Student: The target is the molybdopterin synthase catalytic subunit from Alphaproteobacteria: MADPFDVRLSCEPLDPIAEMARFSLPSSQGAEDGAIASFVGICRGGAHDGERLVALVLEIYRGMTLRSMEEIVATARERFAIGRACVVHRHGRILPGEPIVLVAVAAAHRRAAISAMDYIMDRLKSDAVFWKREETALGSRWIEPTDTDYSDKARW

The starting design is a 94-residue minibinder: SAAETLLRLTGQKEKALKIVDFFEELYKKHGFGGPEELNAPEFLARSKEFIDRLVEQSQKLKDSVPEPSPEIDELLARAIDLQERFNAYLARLQ

In silico complex, binder last:
Amino acid sequence: MADPFDVRLSCEPLDPIAEMARFSLPSSQGAEDGAIASFVGICRGGAHDGERLVALVLEIYRGMTLRSMEEIVATARERFAIGRACVVHRHGRILPGEPIVLVAVAAAHRRAAISAMDYIMDRLKSDAVFWKREETALGSRWIEPTDTDYSDKARW
Amino acid sequence: SAAETLLRLTGQKEKALKIVDFFEELYKKHGFGGPEELNAPEFLARSKEFIDRLVEQSQKLKDSVPEPSPEIDELLARAIDLQERFNAYLARLQ
């Protein structure tokens, strides 16, 4: 088994089903897993300005963005009793309906798996270093994390 | 609410500090031209976009706080310094 904490950026469309199939395969590290929790974020069809979304564009700076994601997962490892995780985040031009992110967490117990997955997602939405813009028929606009995103982070 | 505003401002400050730290570290190690293995024109263009947005975001943060904050003032000063030095480097390449 490769690194049990797999954190990646992808410019190619995600295949969450294939990722979960690989994550669920038995391994020596997975022998103690009693739970797997996962989340798939999907690009919605509505823009923040109320227009129909043509594309969501996520700009990254690979070394910086990846390090911010790795820090989030490292903190999750410290806070929760988890054995494995997979975080794959899409970047570039993303169309409505396409997966943006997969977070999968395996742990001995349900509560830890679910809590860590939820924590990682809250942290990604506010703390991961992405520059996001929405493209619509009216043009392009940059978007920032919402007050709700920061409030969700503060739960932890 | 006031509590929600404080959380947002704190999160924005923390993210901006990470970005400033990253670029300062990167340029100390590799210079403004960046790591040799990266495509230099793409690296320079992306770096300029990120630094320009960092300054813009840091200025908005300063404008959003109700009282002067030495930490935010220093953050903005560091961001502007990066921008000025990077732009001077780009000008020298012409």

What does the site look like?

Tutor: The target offers a hydrophobic patch made of I60, Y61, M64, V129 and W131, with charged residues such as R67, E144, D147 and K153 elsewhere in the site. The binder meets it with its first two helices. All structures and binding outcomes here are computed, and none has been tested by experiment.

Student: Take S to A at position 47, in the binder's second helix, where serine only grazes target Y61. True or false: this variant would outperform the starting design.

Tutor: True, it is predicted to bind better, and it becomes the running best. A47 rests against Y61, and binder F50 gains contact with target E59 and M64. Alanine favors a helix and has no hydroxyl to bury, which probably helps it settle against the ring.

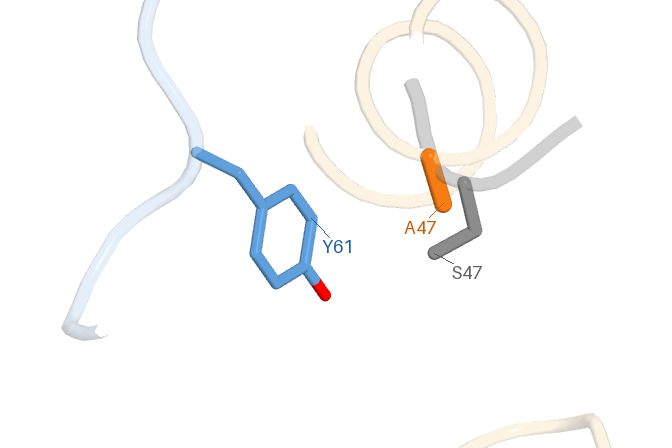
S to A at position 47 beside target Y61, with the old side chain gray, the new one orange and the target blue. Only one of the repeated predictions is pictured each time, with dashes for its possible hydrogen bonds; the text goes by what most predictions agree on, which may be fewer bonds.

Student: Binder R8, in the first helix, forms a salt bridge with target D147 and leans on Y150. R to M at position 8: good idea or bad idea for binding?

Tutor: Neither, really. Predicted binding holds steady, so R8 stays. Methionine keeps the Y150 contact but gives up the salt bridge, while binder K15 gains one with target E144. The new pairing may offset the loss, or the original may contribute little.

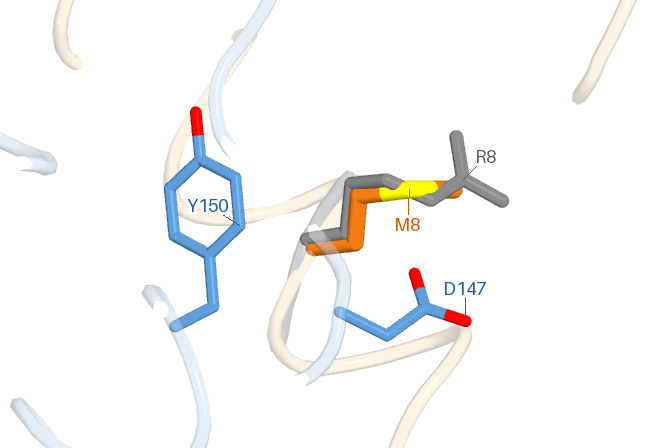
R to M at position 8, with target D147 and Y150.

Student: Binder F50, in the second helix, lies against target E59, I60, Y61, M64 and W131. Weaker or stronger: the binder with F to S at position 50?

Tutor: Far weaker in the prediction, and F50 is kept. The variant has no reliable placement on the target, so its contacts can't be described. Presumably a small polar side chain cannot replace a large ring on the hydrophobic patch.

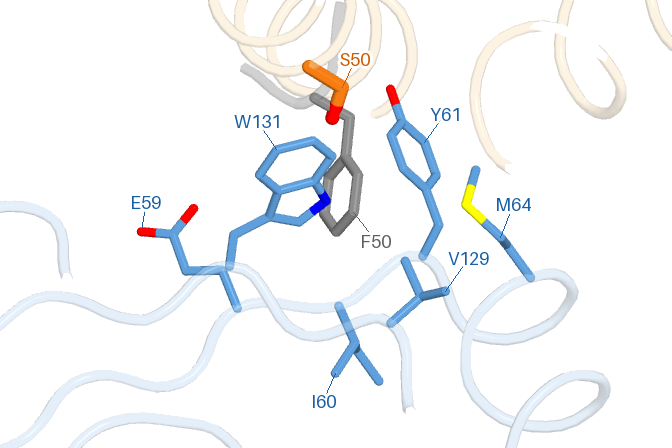
F to S at position 50, with target residues including I60, Y61, M64 and W131.

Student: In the running best, K15 of the first helix touches target W131 and hydrogen bonds to the backbone of F130. Is the variant with K to L at position 15 worse at binding?

Tutor: No, it's predicted to be better, and the change is carried forward. L15 sits against target V129. Binder Q12 also gains a hydrogen bond to target E144, and binder K18 gains one to the backbone of target D127. Leucine likely suits this nonpolar spot because it covers the valine without drawing a charge out of water.

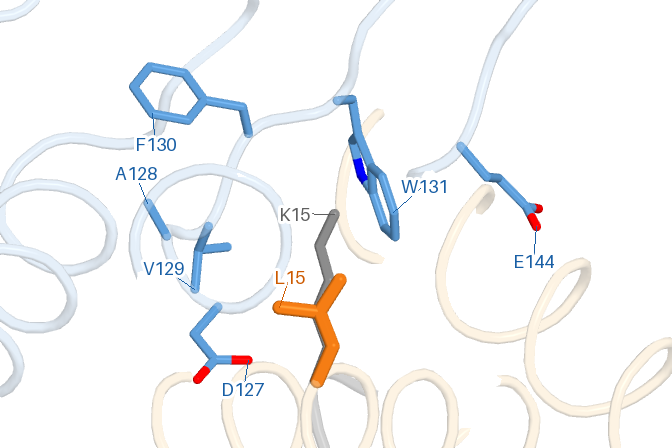
K to L at position 15, with target residues including D127, V129, F130 and W131.

Student: Binder Q57, in the second helix, contacts target W131 and hydrogen bonds to E144. True or false: Q to R at position 57 would outperform the running best.

Tutor: True, modelled binding improves, making this the new running best. Arginine still touches W131, and it now lies along E144 and forms a salt bridge with it. Giving that acidic side chain a positive partner is the likely benefit.

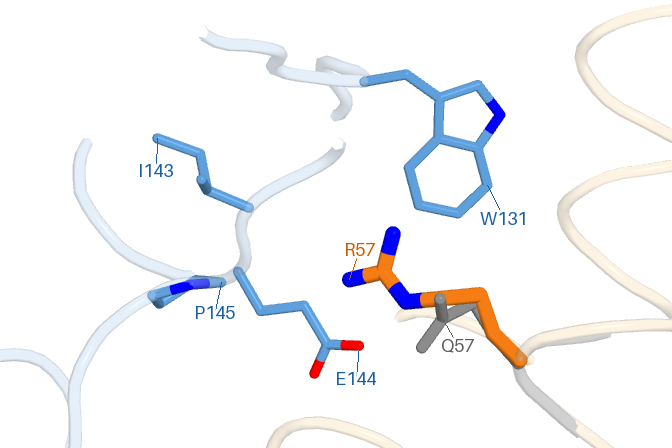
Q to R at position 57, with target W131, I143, E144 and P145.

Student: Binder L7, in the first helix, touches target A154. Is L to F at position 7 a good idea or a bad one?

Tutor: A bad one; predicted binding drops, and leucine stays. The ring reaches target Y150 and S151 as well as A154, so the contacts alone don't explain the drop. Perhaps the bulkier, stiffer side chain fits awkwardly against that target helix.

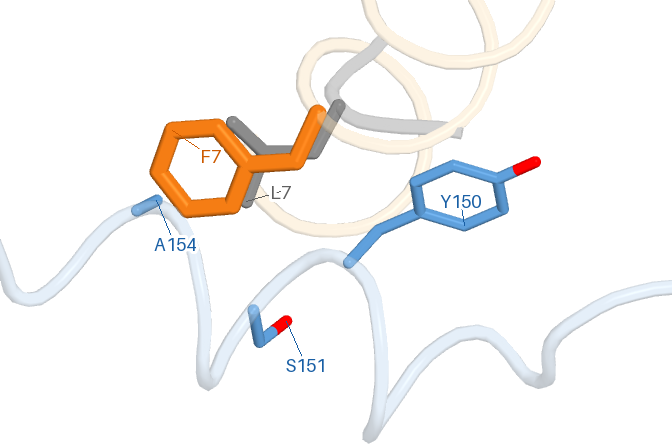
L to F at position 7, with target Y150, S151 and A154.

Student: Binder F50 still covers target E59, I60, Y61, M64 and W131. Weaker or stronger with F to N at position 50?

Tutor: Much weaker, by the prediction, so the running best stands. No dependable bound arrangement emerges. Asparagine is larger than serine, but its polar amide is probably just as poor a substitute for a broad nonpolar face.

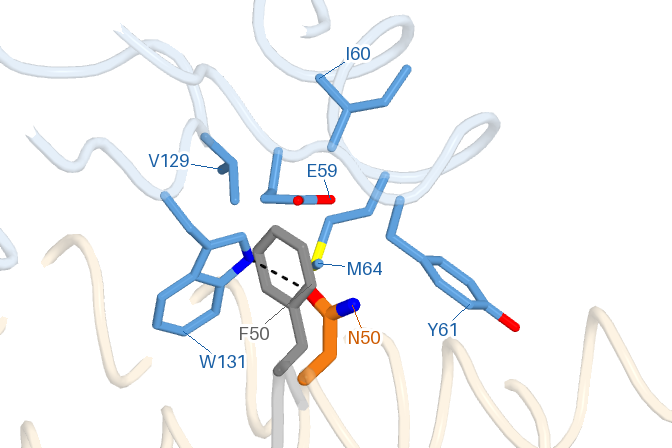
F to N at position 50, with target residues including I60, Y61, M64 and W131.

Student: With that phenylalanine on the same patch, consider F to Y at position 50. Is this variant worse at binding than the running best?

Tutor: Yes, it is computed to be far worse, and F50 remains. Tyrosine keeps contact with target I60, Y61, M64 and W131 and hydrogen bonds to the backbone of E59. Binder A47 picks up contact with Y61, but binder Q12 loses its bond to target E144, and binder E49 leaves target E59. In this pose, making room for the hydroxyl may cost more than its hydrogen bond returns.

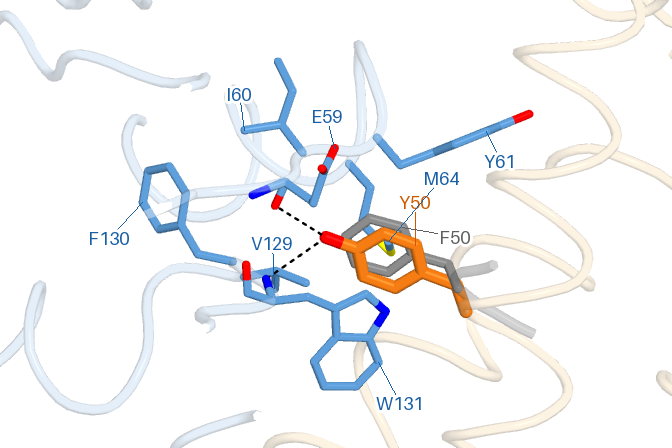
F to Y at position 50, with target residues including E59, Y61, M64 and W131.

Student: Binder F22, in the first helix, rests on target Y61, G63, M64 and R67. True or false: F to Y at position 22 would outperform the running best.

Tutor: True, it is expected to bind better, and Y22 is carried forward. The ring keeps the same neighbors, but the binder shifts on the target. Binder L7 now reaches target Y150 and S151, and binder L15 reaches target D127. Binder E49 and F50 both leave target E59, which separates a pair of negative charges, E49 and E59. The hydroxyl has no evident hydrogen bond to the target, so the gain may come from this repositioning.

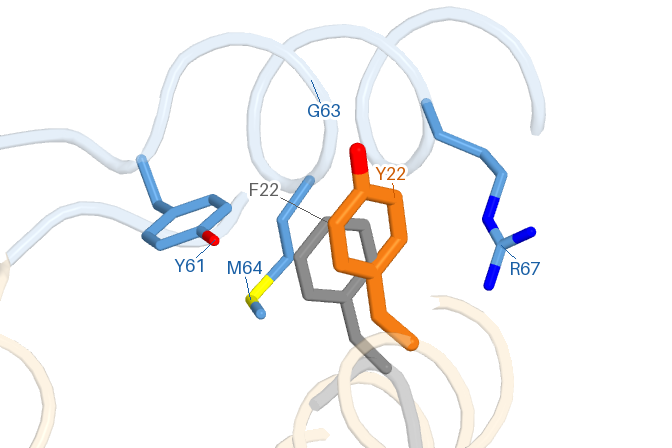
F to Y at position 22, with target Y61, G63, M64 and R67.

Student: Now tyrosine occupies that spot against target Y61, G63, M64 and R67. Y to Q at position 22: good idea or bad idea?

Tutor: Bad idea; predicted binding falls sharply, so Y22 stays. Glutamine touches M64 and hydrogen bonds to R67 but leaves Y61 and G63. Binder L7 loses target Y150, and binder L15 loses target D127. The charges look more favorable, since binder K18 pairs with target E71 and binder E14 moves away from D127, yet that apparently cannot make up for the missing aromatic ring.

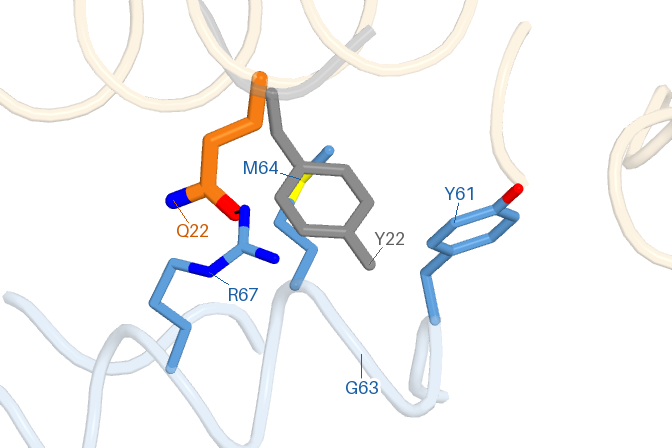
Y to Q at position 22, with target Y61, G63, M64 and R67.

Student: In the shifted pose, binder F50 touches only target W131. Weaker or stronger with F to Y at position 50 now?

Tutor: Neither. The two are predicted to bind about equally, and phenylalanine is retained. Tyrosine likewise touches only W131. In the running best, binder F43 covers the hydrophobic patch, so position 50 probably has room for a hydroxyl that it lacked before. The effect of a change can depend on the pose it is made in.

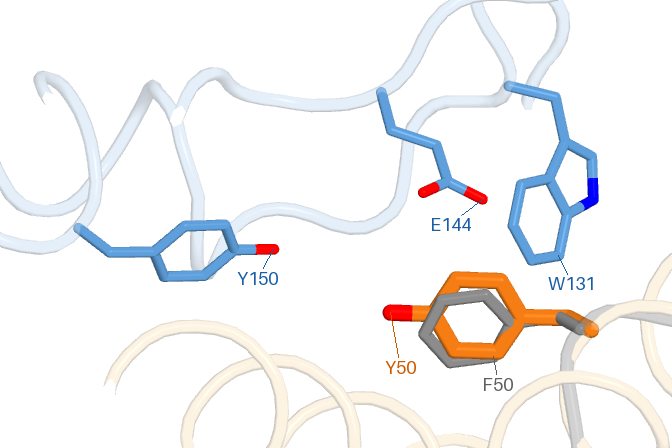
F to Y at position 50, with target W131, E144 and Y150.

Student: Binder F32 sits in a loop and makes no lasting contact with the target. Is the variant with F to P at position 32 worse than the running best?

Tutor: No, their predicted binding is comparable, and F32 stays. Proline makes no consistent contact either. The loop seems to tolerate its restricted backbone, with nothing gained at the interface.

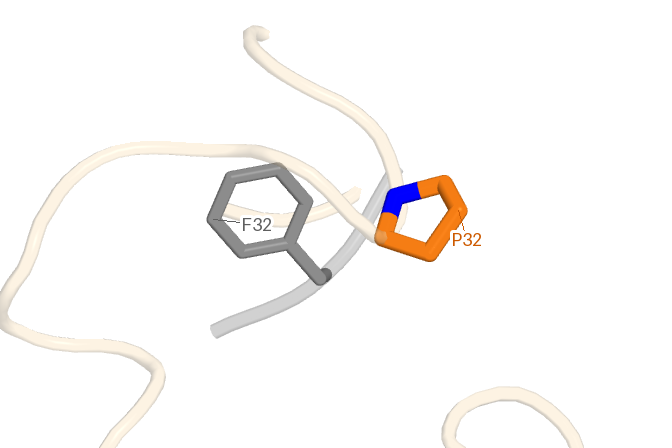
F to P at position 32, with no target residue near enough to be drawn.

Student: Binder L26, in the first helix, lies against target Y61. True or false: L to E at position 26 would outperform the running best.

Tutor: False, it is predicted to underperform by a wide margin, and leucine is kept. Glutamate trades the Y61 contact for a salt bridge with target R62, and binder K18 moves away from the similarly charged target R123. Both look helpful electrostatically, so the likely cost is losing nonpolar cover on Y61 and placing a charge beside it.

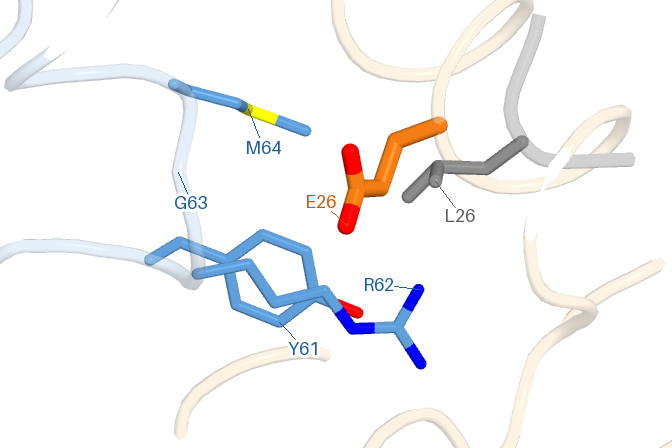
L to E at position 26, with target Y61, R62, G63 and M64.

Student: Binder R53, in the second helix, currently forms a salt bridge with target E144. R to Y at position 53: good idea or bad idea?

Tutor: Bad idea; computed binding drops steeply, and R53 remains. The variant can't be placed on the target with confidence, so any explanation is tentative. Tyrosine removes the positive charge facing E144, and its rigid ring may not fit where flexible arginine does.

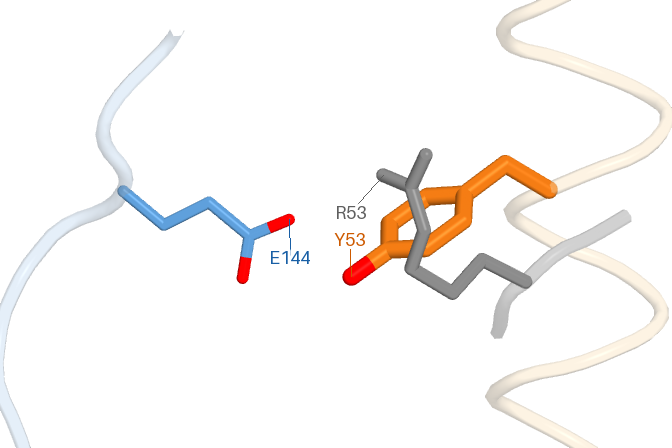
R to Y at position 53 near target E144, with the variant laid onto the earlier design's pose.

Student: Binder F50 still rests on target W131. Is the variant with F to V at position 50 worse at binding than the running best?

Tutor: Yes, far worse in the prediction, so it is set aside. Valine hardly reaches W131. Binder Q12, L15 and I19 also lose their contacts with target E144, D127 and V129, respectively. Being nonpolar seems insufficient here: valine is short and less suited to a helix, and the position appears to need the reach of a ring.

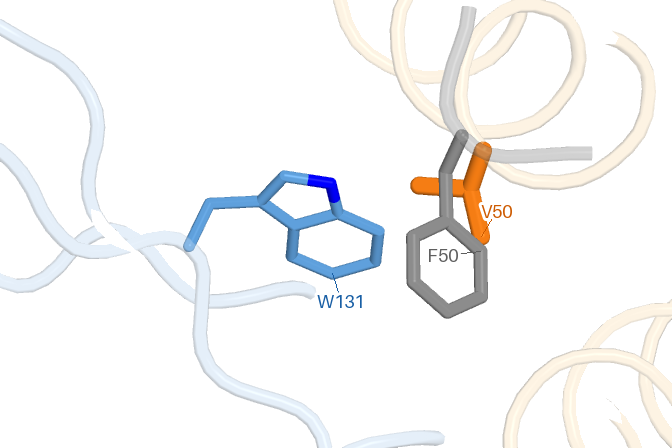
F to V at position 50, with target W131.

Student: Which design comes out best overall?

Tutor: The one combining S to A at position 47, K to L at position 15, Q to R at position 57 and F to Y at position 22. It is predicted to bind far better than the starting design, and its interface is modelled with confidence.

Its sequence is: SAAETLLRLTGQKELALKIVDYFEELYKKHGFGGPEELNAPEFLARAKEFIDRLVERSQKLKDSVPEPSPEIDELLARAIDLQERFNAYLARLQ

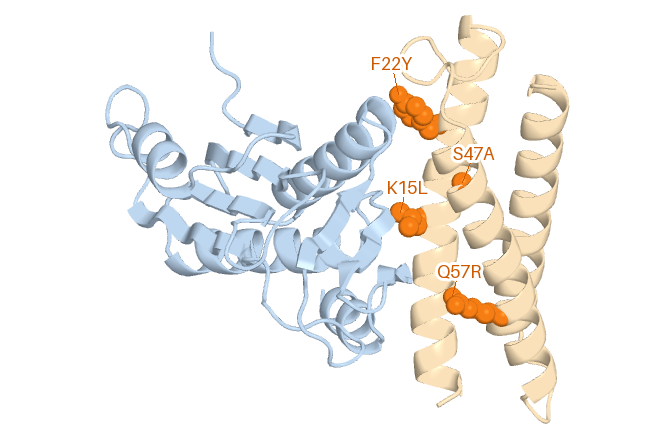
The whole final complex, with the target pale blue, the binder pale orange and the side chains that differ from the start as orange spheres.

Student: So what does this target want from a binder?

Tutor: The predictions favor broad nonpolar cover over target Y61, M64, V129 and W131. Binder L15, I19, Y22, F23, L26, F43 and F50 supply it, although the roles of I19, F23 and F43 are inferred from contacts alone. Among the side chains compared, the preferences are leucine at binder positions 15 and 26, alanine over serine at 47, and a ring at 22, with tyrosine ahead of phenylalanine. Position 50 favors phenylalanine, with tyrosine tolerated only in the shifted pose.

Beside that patch, the predictions favor arginines at binder positions 53 and 57 facing target E144, whereas the salt bridge from binder R8 appears replaceable. They argue against small side chains at 50, glutamine at 22, glutamate at 26, tyrosine at 53 and phenylalanine at 7. Where a variant gives up packing on the hydrophobic patch for a new hydrogen bond or salt bridge, predicted binding suffers.